User: The target is Protein S100-G-like from Acipenseroidei.

Target sequence: MSGLQPLEKNLLEIIALFNRYAKKEGHTKTLSKREASELISKELPNFMGKCDPKNVPDLDGDGEMTFEEFTVMILTVANAFNEMINSY

Starting binder: QSDEAIDEFVDSLIRRIIPRRIRRRPNRRLRRFERDARRQLRAVARSGDPLEGAFRFAAFLLIGILNLLAQ

The two are predicted to dock like this:
Amino acid sequence: MSGLQPLEKNLLEIIALFNRYAKKEGHTKTLSKREASELISKELPNFMGKCDPKNVPDLDGDGEMTFEEFTVMILTVANAFNEMINSY
Amino acid sequence: QSDEAIDEFVDSLIRRIIPRRIRRRPNRRLRRFERDARRQLRAVARSGDPLEGAFRFAAFLLIGILNLLAQ
């Protein structure tokens, strides 16, 4: 594992991050709504600190987020951020 | 002008994150997300601070996409 390039390290850290939060409840391969909300709040506090107070996660129900859906969320946010910065 | 660019941005965003089968059917959560996304982008356009606006919109997306995908 020594000699990983920065991008390789970042990918492994994203994977490890997802799994750390997914293991807190019974389903170890998915994030509950509560686990996902906790992840974005604890790991992205500077983004979430800019959130409109009325825009809160809907924690009702028993929805789950797969790793694939998690990557879609993260990369979609990254893409939108990049487009907004480059448009101005 | 600005409203047209916002509409295209939101439409493109939806195509990237929401499966076609969901987009083709009535979905109250999706319509709410679209409406809220346009509202947020108009607010960002008025602010004049691109970096602050990007952070604010990212926060909106994180919550909105979580609500749409965690089913």

Expert: Every structure and binding effect discussed here is computed rather than measured.

User: The first candidate is Phe9→Ile/Leu41→Ile/Pro50→Thr. Binder Phe9 packs on target Ala80 and Glu83, Leu41 grazes target Met84, and Pro50 rests on target Tyr88. Does this reduce affinity?

Expert: Yes, predicted affinity decreases, so the starting binder remains the template, our best design so far. Thr50 still meets target Tyr88, but neither isoleucine holds a steady contact. Losing the aromatic ring may matter, though the three effects can't be separated.

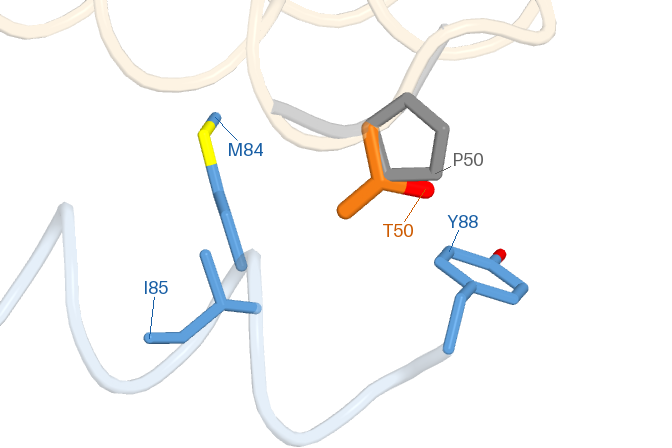
Pro50→Thr near target Met84, Ile85 and Tyr88, with the old side chain gray, the new one orange and target residues blue. Each close-up shows one of several predicted models, with close polar atoms joined by dashes; the text goes by what most predictions agree on, which may be fewer bonds.

User: Binder Arg16 brushes target Asn79, Asn67 hydrogen-bonds to the backbone of target Asp58, and Gln71 skims target Gly63 and Glu64. Would you expect Arg16→Lys/Asn67→Glu/Gln71→Phe to loosen the hold?

Expert: Yes, the modelled hold loosens greatly. All three new residues make only glancing contacts, and the hydrogen bond disappears. That loss could contribute, but no single mutation can be blamed.

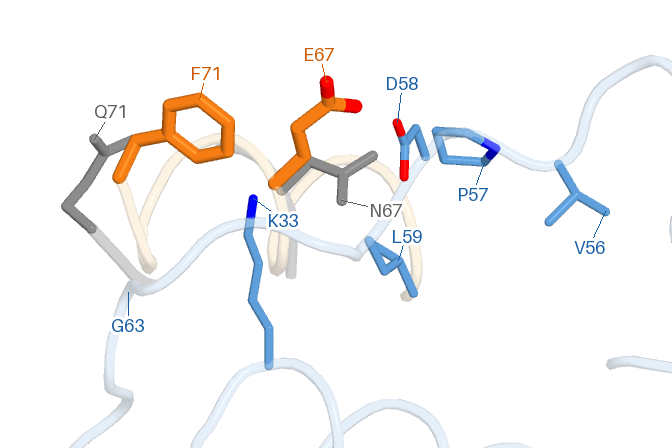
Asn67→Glu and Gln71→Phe near target Lys33, Asp58 and Gly63.

User: Rank Arg16→Leu alone against the template, where the arginine hardly reaches target Asn79.

Expert: The variant is predicted to bind more strongly and becomes the template. Leu16 packs against target Asn79, and binder Phe9 gains target Met84. A compact nonpolar side chain probably settles on this target helix better than a long, charged one.

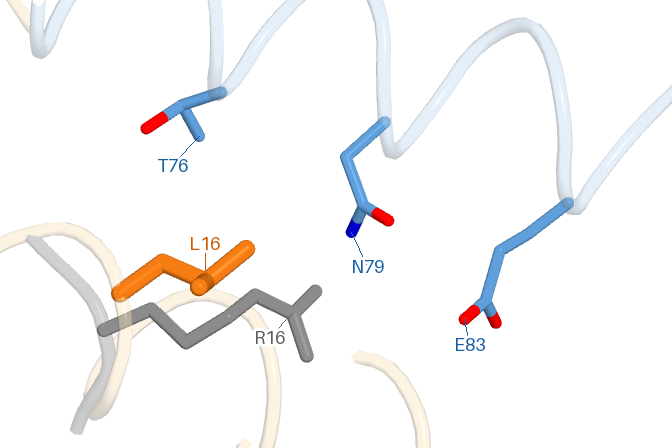
Arg16→Leu near target Thr76, Asn79 and Glu83.

User: Binder Ile65, in helix 4, lies against target Met73 and Thr76. Up, down, or flat: binding after Ile65→Leu?

Expert: Flat, by prediction, so Ile65 stays. Leucine keeps both partners, while contacts elsewhere come and go. The site seems to accept either shape of this hydrophobic side chain.

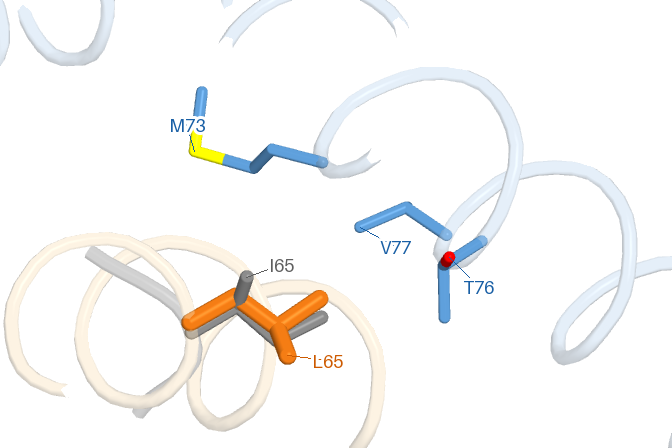
Ile65→Leu near target Met73, Thr76 and Val77.

User: Binder Ile63 touches target Met48, Asn55, Val56 and Pro57. Rate Ile63→Val as positive, negative, or null for affinity.

Expert: Positive, the prediction says, and Val63 joins the template. It loses target Met48 but keeps the other three. Fewer contacts don't explain a gain, though a smaller residue may let helix 4 sit more comfortably against the target's loop.

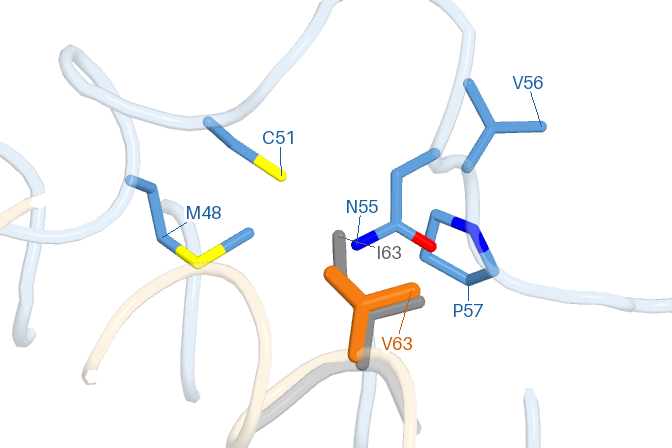
Ile63→Val near target Met48, Asn55, Val56 and Pro57.

User: Binder Leu16 rests on target Asn79. Does Leu16→Lys reduce affinity?

Expert: Yes, computed affinity falls, and Leu16 stays. Lysine forms a salt bridge with target Glu83, but the packing on Asn79 goes, as does binder Phe9's contact with target Met84. An exposed salt bridge competes with water and probably can't repay that loss.

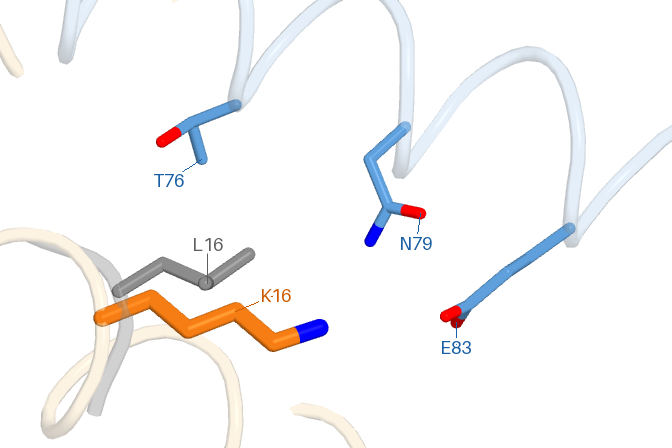
Leu16→Lys near target Thr76, Asn79 and Glu83.

User: Binder Leu61 sits on target Val77. Would you expect Leu61→Arg to loosen the hold?

Expert: Yes, severely in the prediction, which no longer places the binder reliably. There are no new contacts to trust, but burying a long, charged side chain against a valine is probably costly.

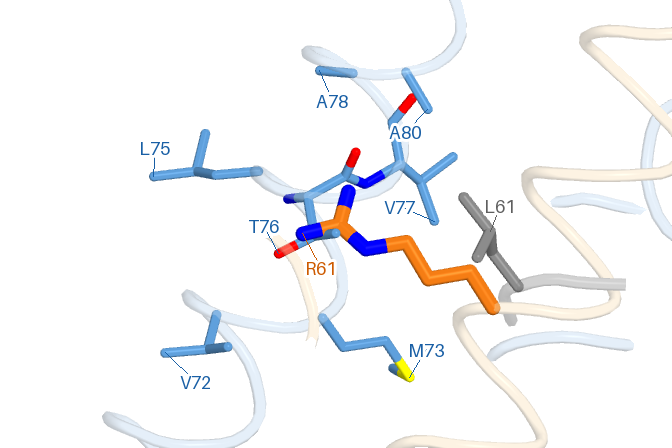
Leu61→Arg laid onto the earlier design's pose, near target Met73, Thr76, Val77 and Ala80.

User: Binder Phe9 covers target Ala80, Glu83 and Met84, Pro50 meets target Tyr88, and Val63 lies on target Asn55, Val56 and Pro57. Which binds more strongly, Phe9→Met/Pro50→Thr/Val63→Tyr or the template?

Expert: The template is predicted to bind more strongly. Met9 loses target Glu83, and Thr50 only grazes target Met84 and Ile85. Tyr63 hydrogen-bonds to target Ser37 and reaches Ile40, Met48, Val56 and Leu59. Either its bulk has a cost or the other mutations outweigh those contacts.

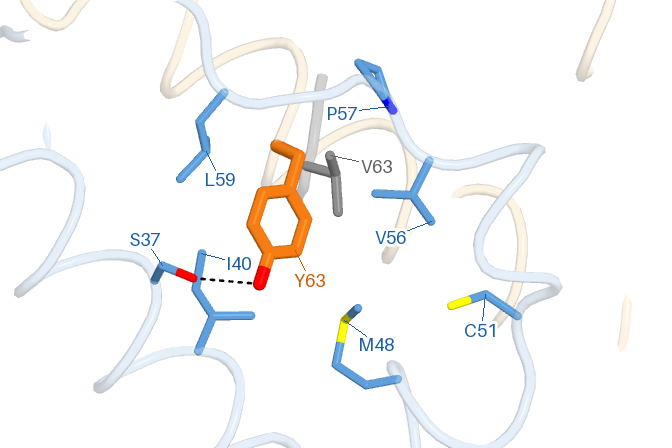
Val63→Tyr near target Ser37, Ile40, Met48 and Leu59.

User: Binder Glu52 forms a salt bridge with target Lys50, Phe60 skims target Asn55, and Leu69 packs on target Glu69 and Val72. Up, down, or flat after Glu52→Leu/Phe60→Asp/Leu69→Ile?

Expert: Far down in the prediction, with no dependable binding arrangement. Removing the salt bridge and swapping a ring for a charge are both plausible causes, but neither is isolated.

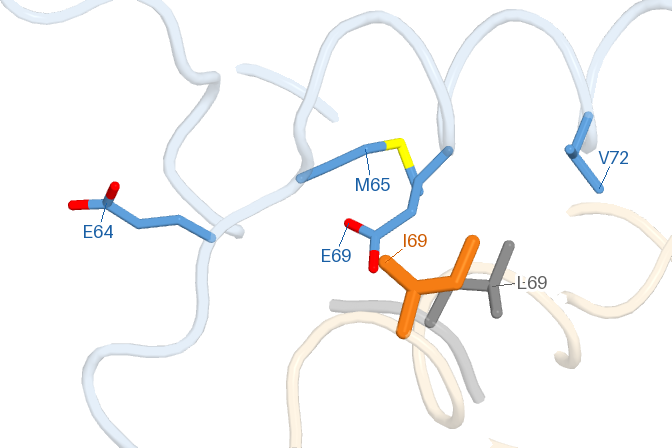
Leu69→Ile laid onto the earlier design's pose, near target Met65, Glu69 and Val72.

User: Binder Leu13, in helix 1, only lightly touches target Thr76, Asn79 and Ala80. How do you rate Leu13→Ala?

Expert: Strongly negative for predicted affinity. Alanine makes no steady contact, binder Phe9 loses target Met84, and binder Leu16 loses target Asn79. Leu13 probably supports its neighbours, so light contact needn't mean a dispensable residue.

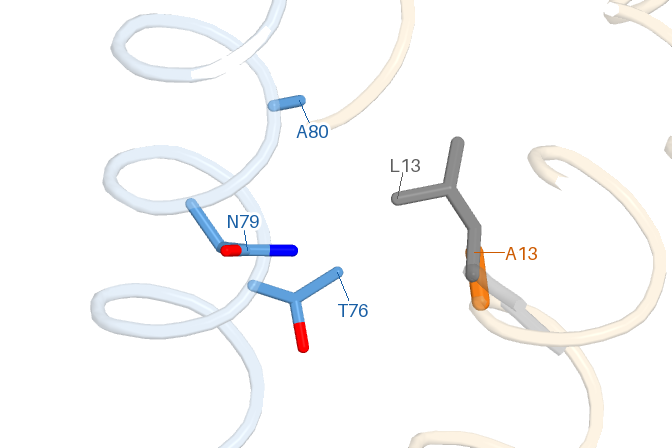
Leu13→Ala near target Thr76, Asn79 and Ala80.

User: Take that same Leu13, binder Ala45, which has no steady target contact, and binder Leu66, which packs on target Ala36 and Met65. Does Leu13→Ile/Ala45→Arg/Leu66→Ile reduce affinity?

Expert: No, predicted affinity increases, and all three enter the template. Ile13 still touches lightly and Arg45 has no steady partner. Ile66 keeps both contacts and adds target Ile40, Leu59 and Met73. Filling that hydrophobic pocket is a plausible explanation, but the credit belongs to the set.

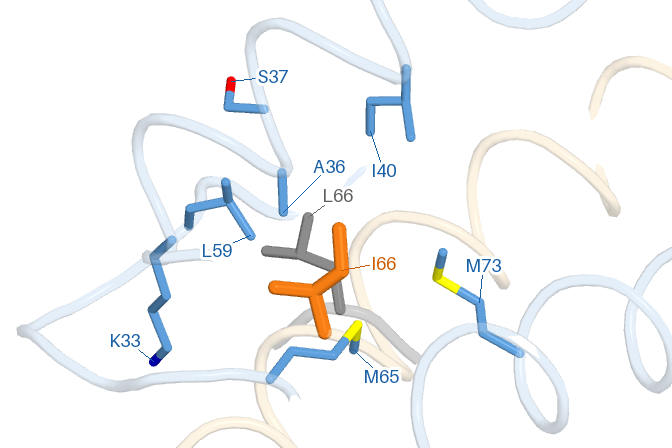
Leu66→Ile near target Ala36, Ile40, Leu59, Met65 and Met73.

User: Binder Arg21 has no steady target partner, and Gln40 hydrogen-bonds to the backbone of target Asn55. Binder Asn67 bonds to target Lys33 and the backbones of Asp58 and Asp60, and packs on Leu59. Would Arg21→Gln/Gln40→Glu/Asn67→Asp loosen the hold?

Expert: Yes, the computed hold loosens. Gln21 remains unengaged. Glu40 bonds to target Asn55 but sits near target Asp52, where like charges may repel. Asp67 trades its backbone bonds for a salt bridge with target Lys33. The individual effects remain unresolved.

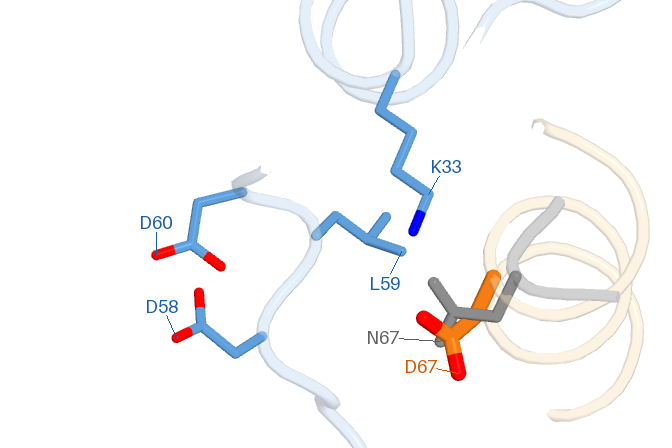
Asn67→Asp near target Lys33, Asp58, Leu59 and Asp60.

User: Binder Val63 now contacts target Val56, Pro57 and Leu59. Rank Val63→Ala against the template.

Expert: They look equivalent in the prediction, so Val63 stays. Alanine keeps target Pro57 and Leu59, and binder Leu62 regains target Met48. This position apparently needs little bulk.

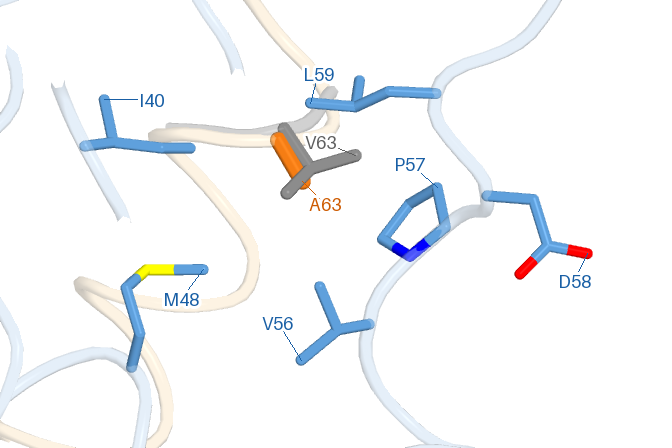
Val63→Ala near target Val56, Pro57 and Leu59.

User: Up, down, or flat after Asn67→Asp alone, given the asparagine's bonds to target Lys33, Asp58 and Asp60?

Expert: Flat, as modelled, and Asn67 stays. The salt bridge with target Lys33 seems to offset the lost hydrogen bonds. The earlier triple's decline therefore probably involves Arg21→Gln or Gln40→Glu.

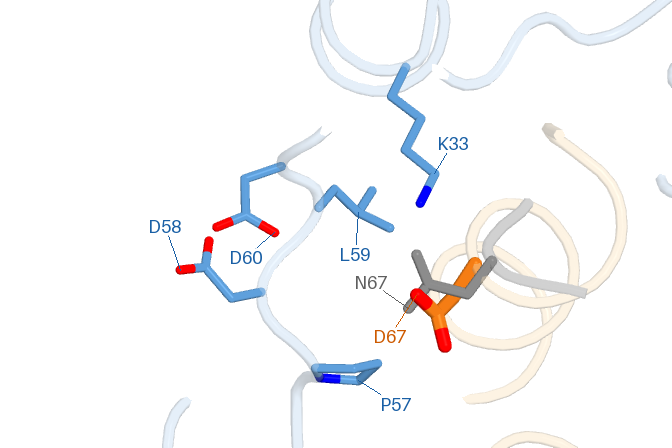
Asn67→Asp near target Lys33, Pro57, Asp58 and Asp60.

User: Binder Ile13 brushes target Thr76 and Ala80, Ile17 packs on target Val72 and Thr76, and Leu61 on target Val77. Rate Ile13→Asn/Ile17→Phe/Leu61→Ser.

Expert: Very negative, by prediction. Asn13 hydrogen-bonds to target Asn79 and Glu83, Phe17 lies on target Thr76 and Asn79, and Ser61 scarcely reaches target Val77. The new polar bonds probably can't replace hydrophobic packing, though each mutation's share is unknown.

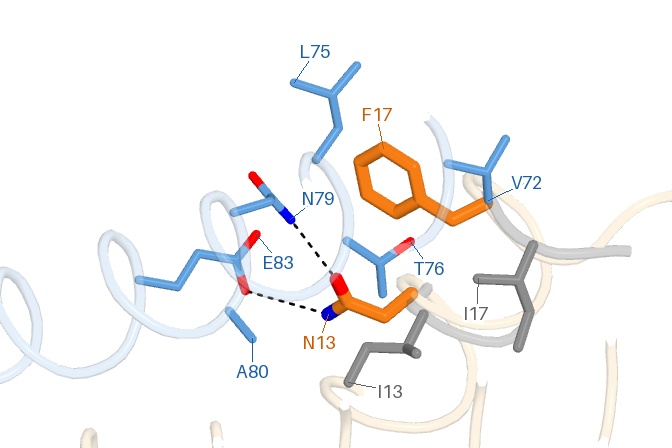
Ile13→Asn and Ile17→Phe near target Val72, Thr76, Asn79 and Glu83.

User: Binder Asn67 bridges target Lys33 and the loop from Asp58 to Asp60. Does Asn67→Lys reduce affinity?

Expert: Yes, affinity is predicted to drop. Lysine loses those hydrogen bonds and merely grazes target Asn55 and Pro57. It is probably too long to make them, and its charge is a poor match for target Lys33.

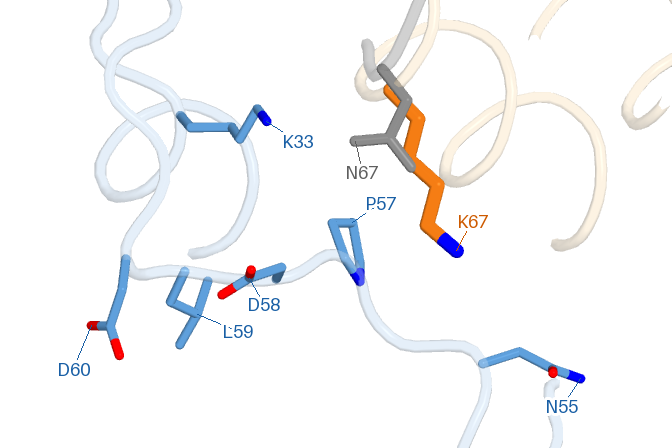
Asn67→Lys near target Lys33, Asn55, Pro57 and Asp58.

User: Binder Ile13 makes slight contact with target Thr76 and Ala80. Would you expect Ile13→Phe to loosen the hold?

Expert: Yes, the modelled hold is much looser. The ring only skims target Thr76, and binder Phe9 loses target Met84. Since alanine also fares badly, this position seems to need a medium-sized side chain.

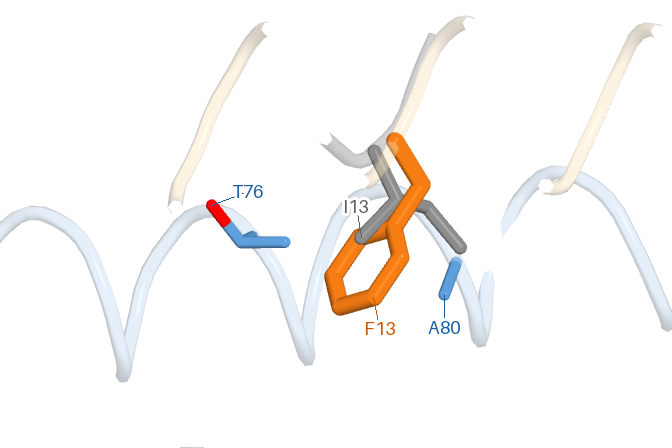
Ile13→Phe near target Thr76 and Ala80.

User: Binder Phe9 spans target Ala80, Glu83 and Met84. Rank Phe9→Val against the template.

Expert: The template is far stronger in the prediction. Valine keeps only target Glu83, probably lacking the reach to cover the nonpolar patch. This fits the declines in the candidates carrying Ile9 and Met9.

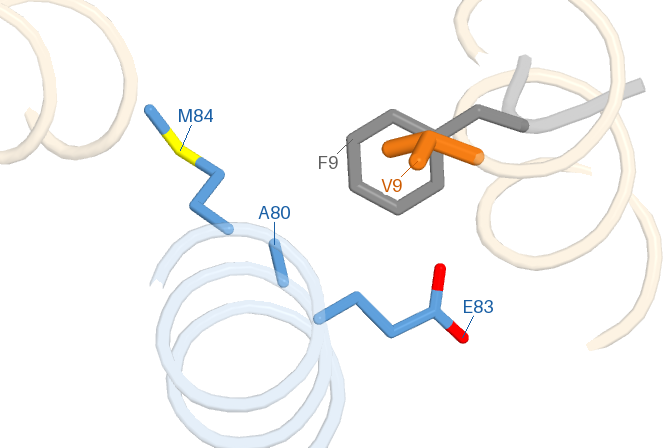
Phe9→Val near target Ala80, Glu83 and Met84.

User: Binder Phe57 packs on target Ala80 and Met84 from helix 4. Up, down, or flat after Phe57→Asp?

Expert: Sharply down, as computed, and the binder's position becomes uncertain. Aspartate likely leaves a gap and puts a charge against a greasy surface.

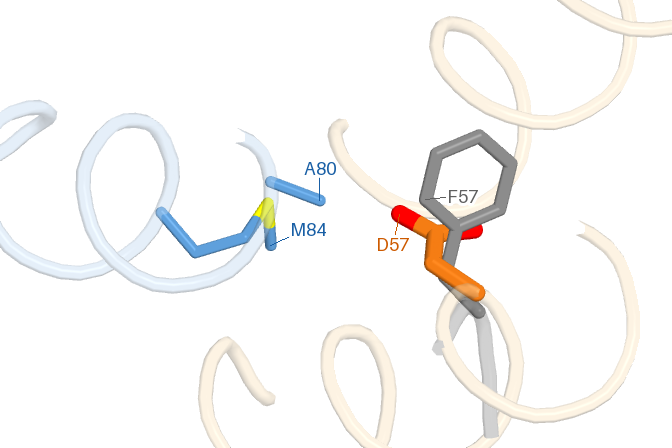
Phe57→Asp laid onto the earlier design's pose, near target Ala80 and Met84.

User: Which design is best overall?

Expert: The template carrying Leu13→Ile/Arg16→Leu/Ala45→Arg/Ile63→Val/Leu66→Ile. It is predicted to bind far better than the starting binder, with a confidently modelled interface.

Final binder: QSDEAIDEFVDSIIRLIIPRRIRRRPNRRLRRFERDARRQLRAVRRSGDPLEGAFRFAAFLLVGIINLLAQ

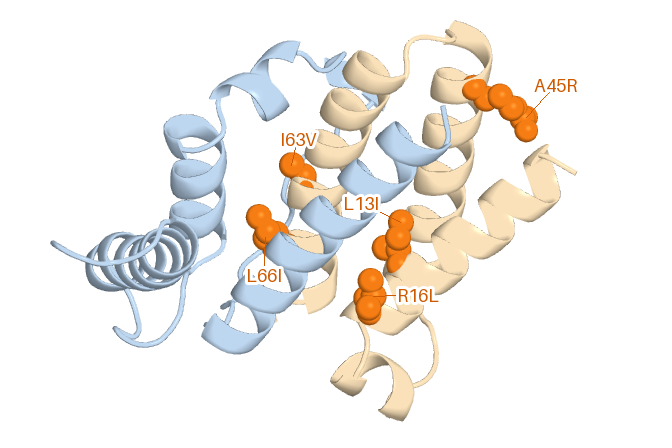
The whole final complex, with the target pale blue, the binder pale orange and side chains that differ from the start as orange spheres.

User: What does this target want from a binder?

Expert: The predictions favor a broad hydrophobic face on binder helix 4. Phe57 covers target Ala80 and Met84, Leu61 meets target Val77, and Ile66 fills the pocket around target Ile40, Leu59 and Met73. Binder Phe55 and Leu62 also pack widely, though neither is varied here. Binder position 63 does best with valine or alanine, and 65 accepts isoleucine or leucine. At 67, short asparagine or aspartate suits target Lys33 and the nearby loop.

On binder helix 1, the predictions favor phenylalanine at 9, a medium aliphatic residue at 13, and leucine at 16 against target Asn79.

They disfavor charges at binder positions 57 and 61, lysine at 16 or 67, a smaller residue at 9, and a tiny or bulky one at 13. A new salt bridge or hydrogen bond is unlikely to help if it costs nonpolar packing.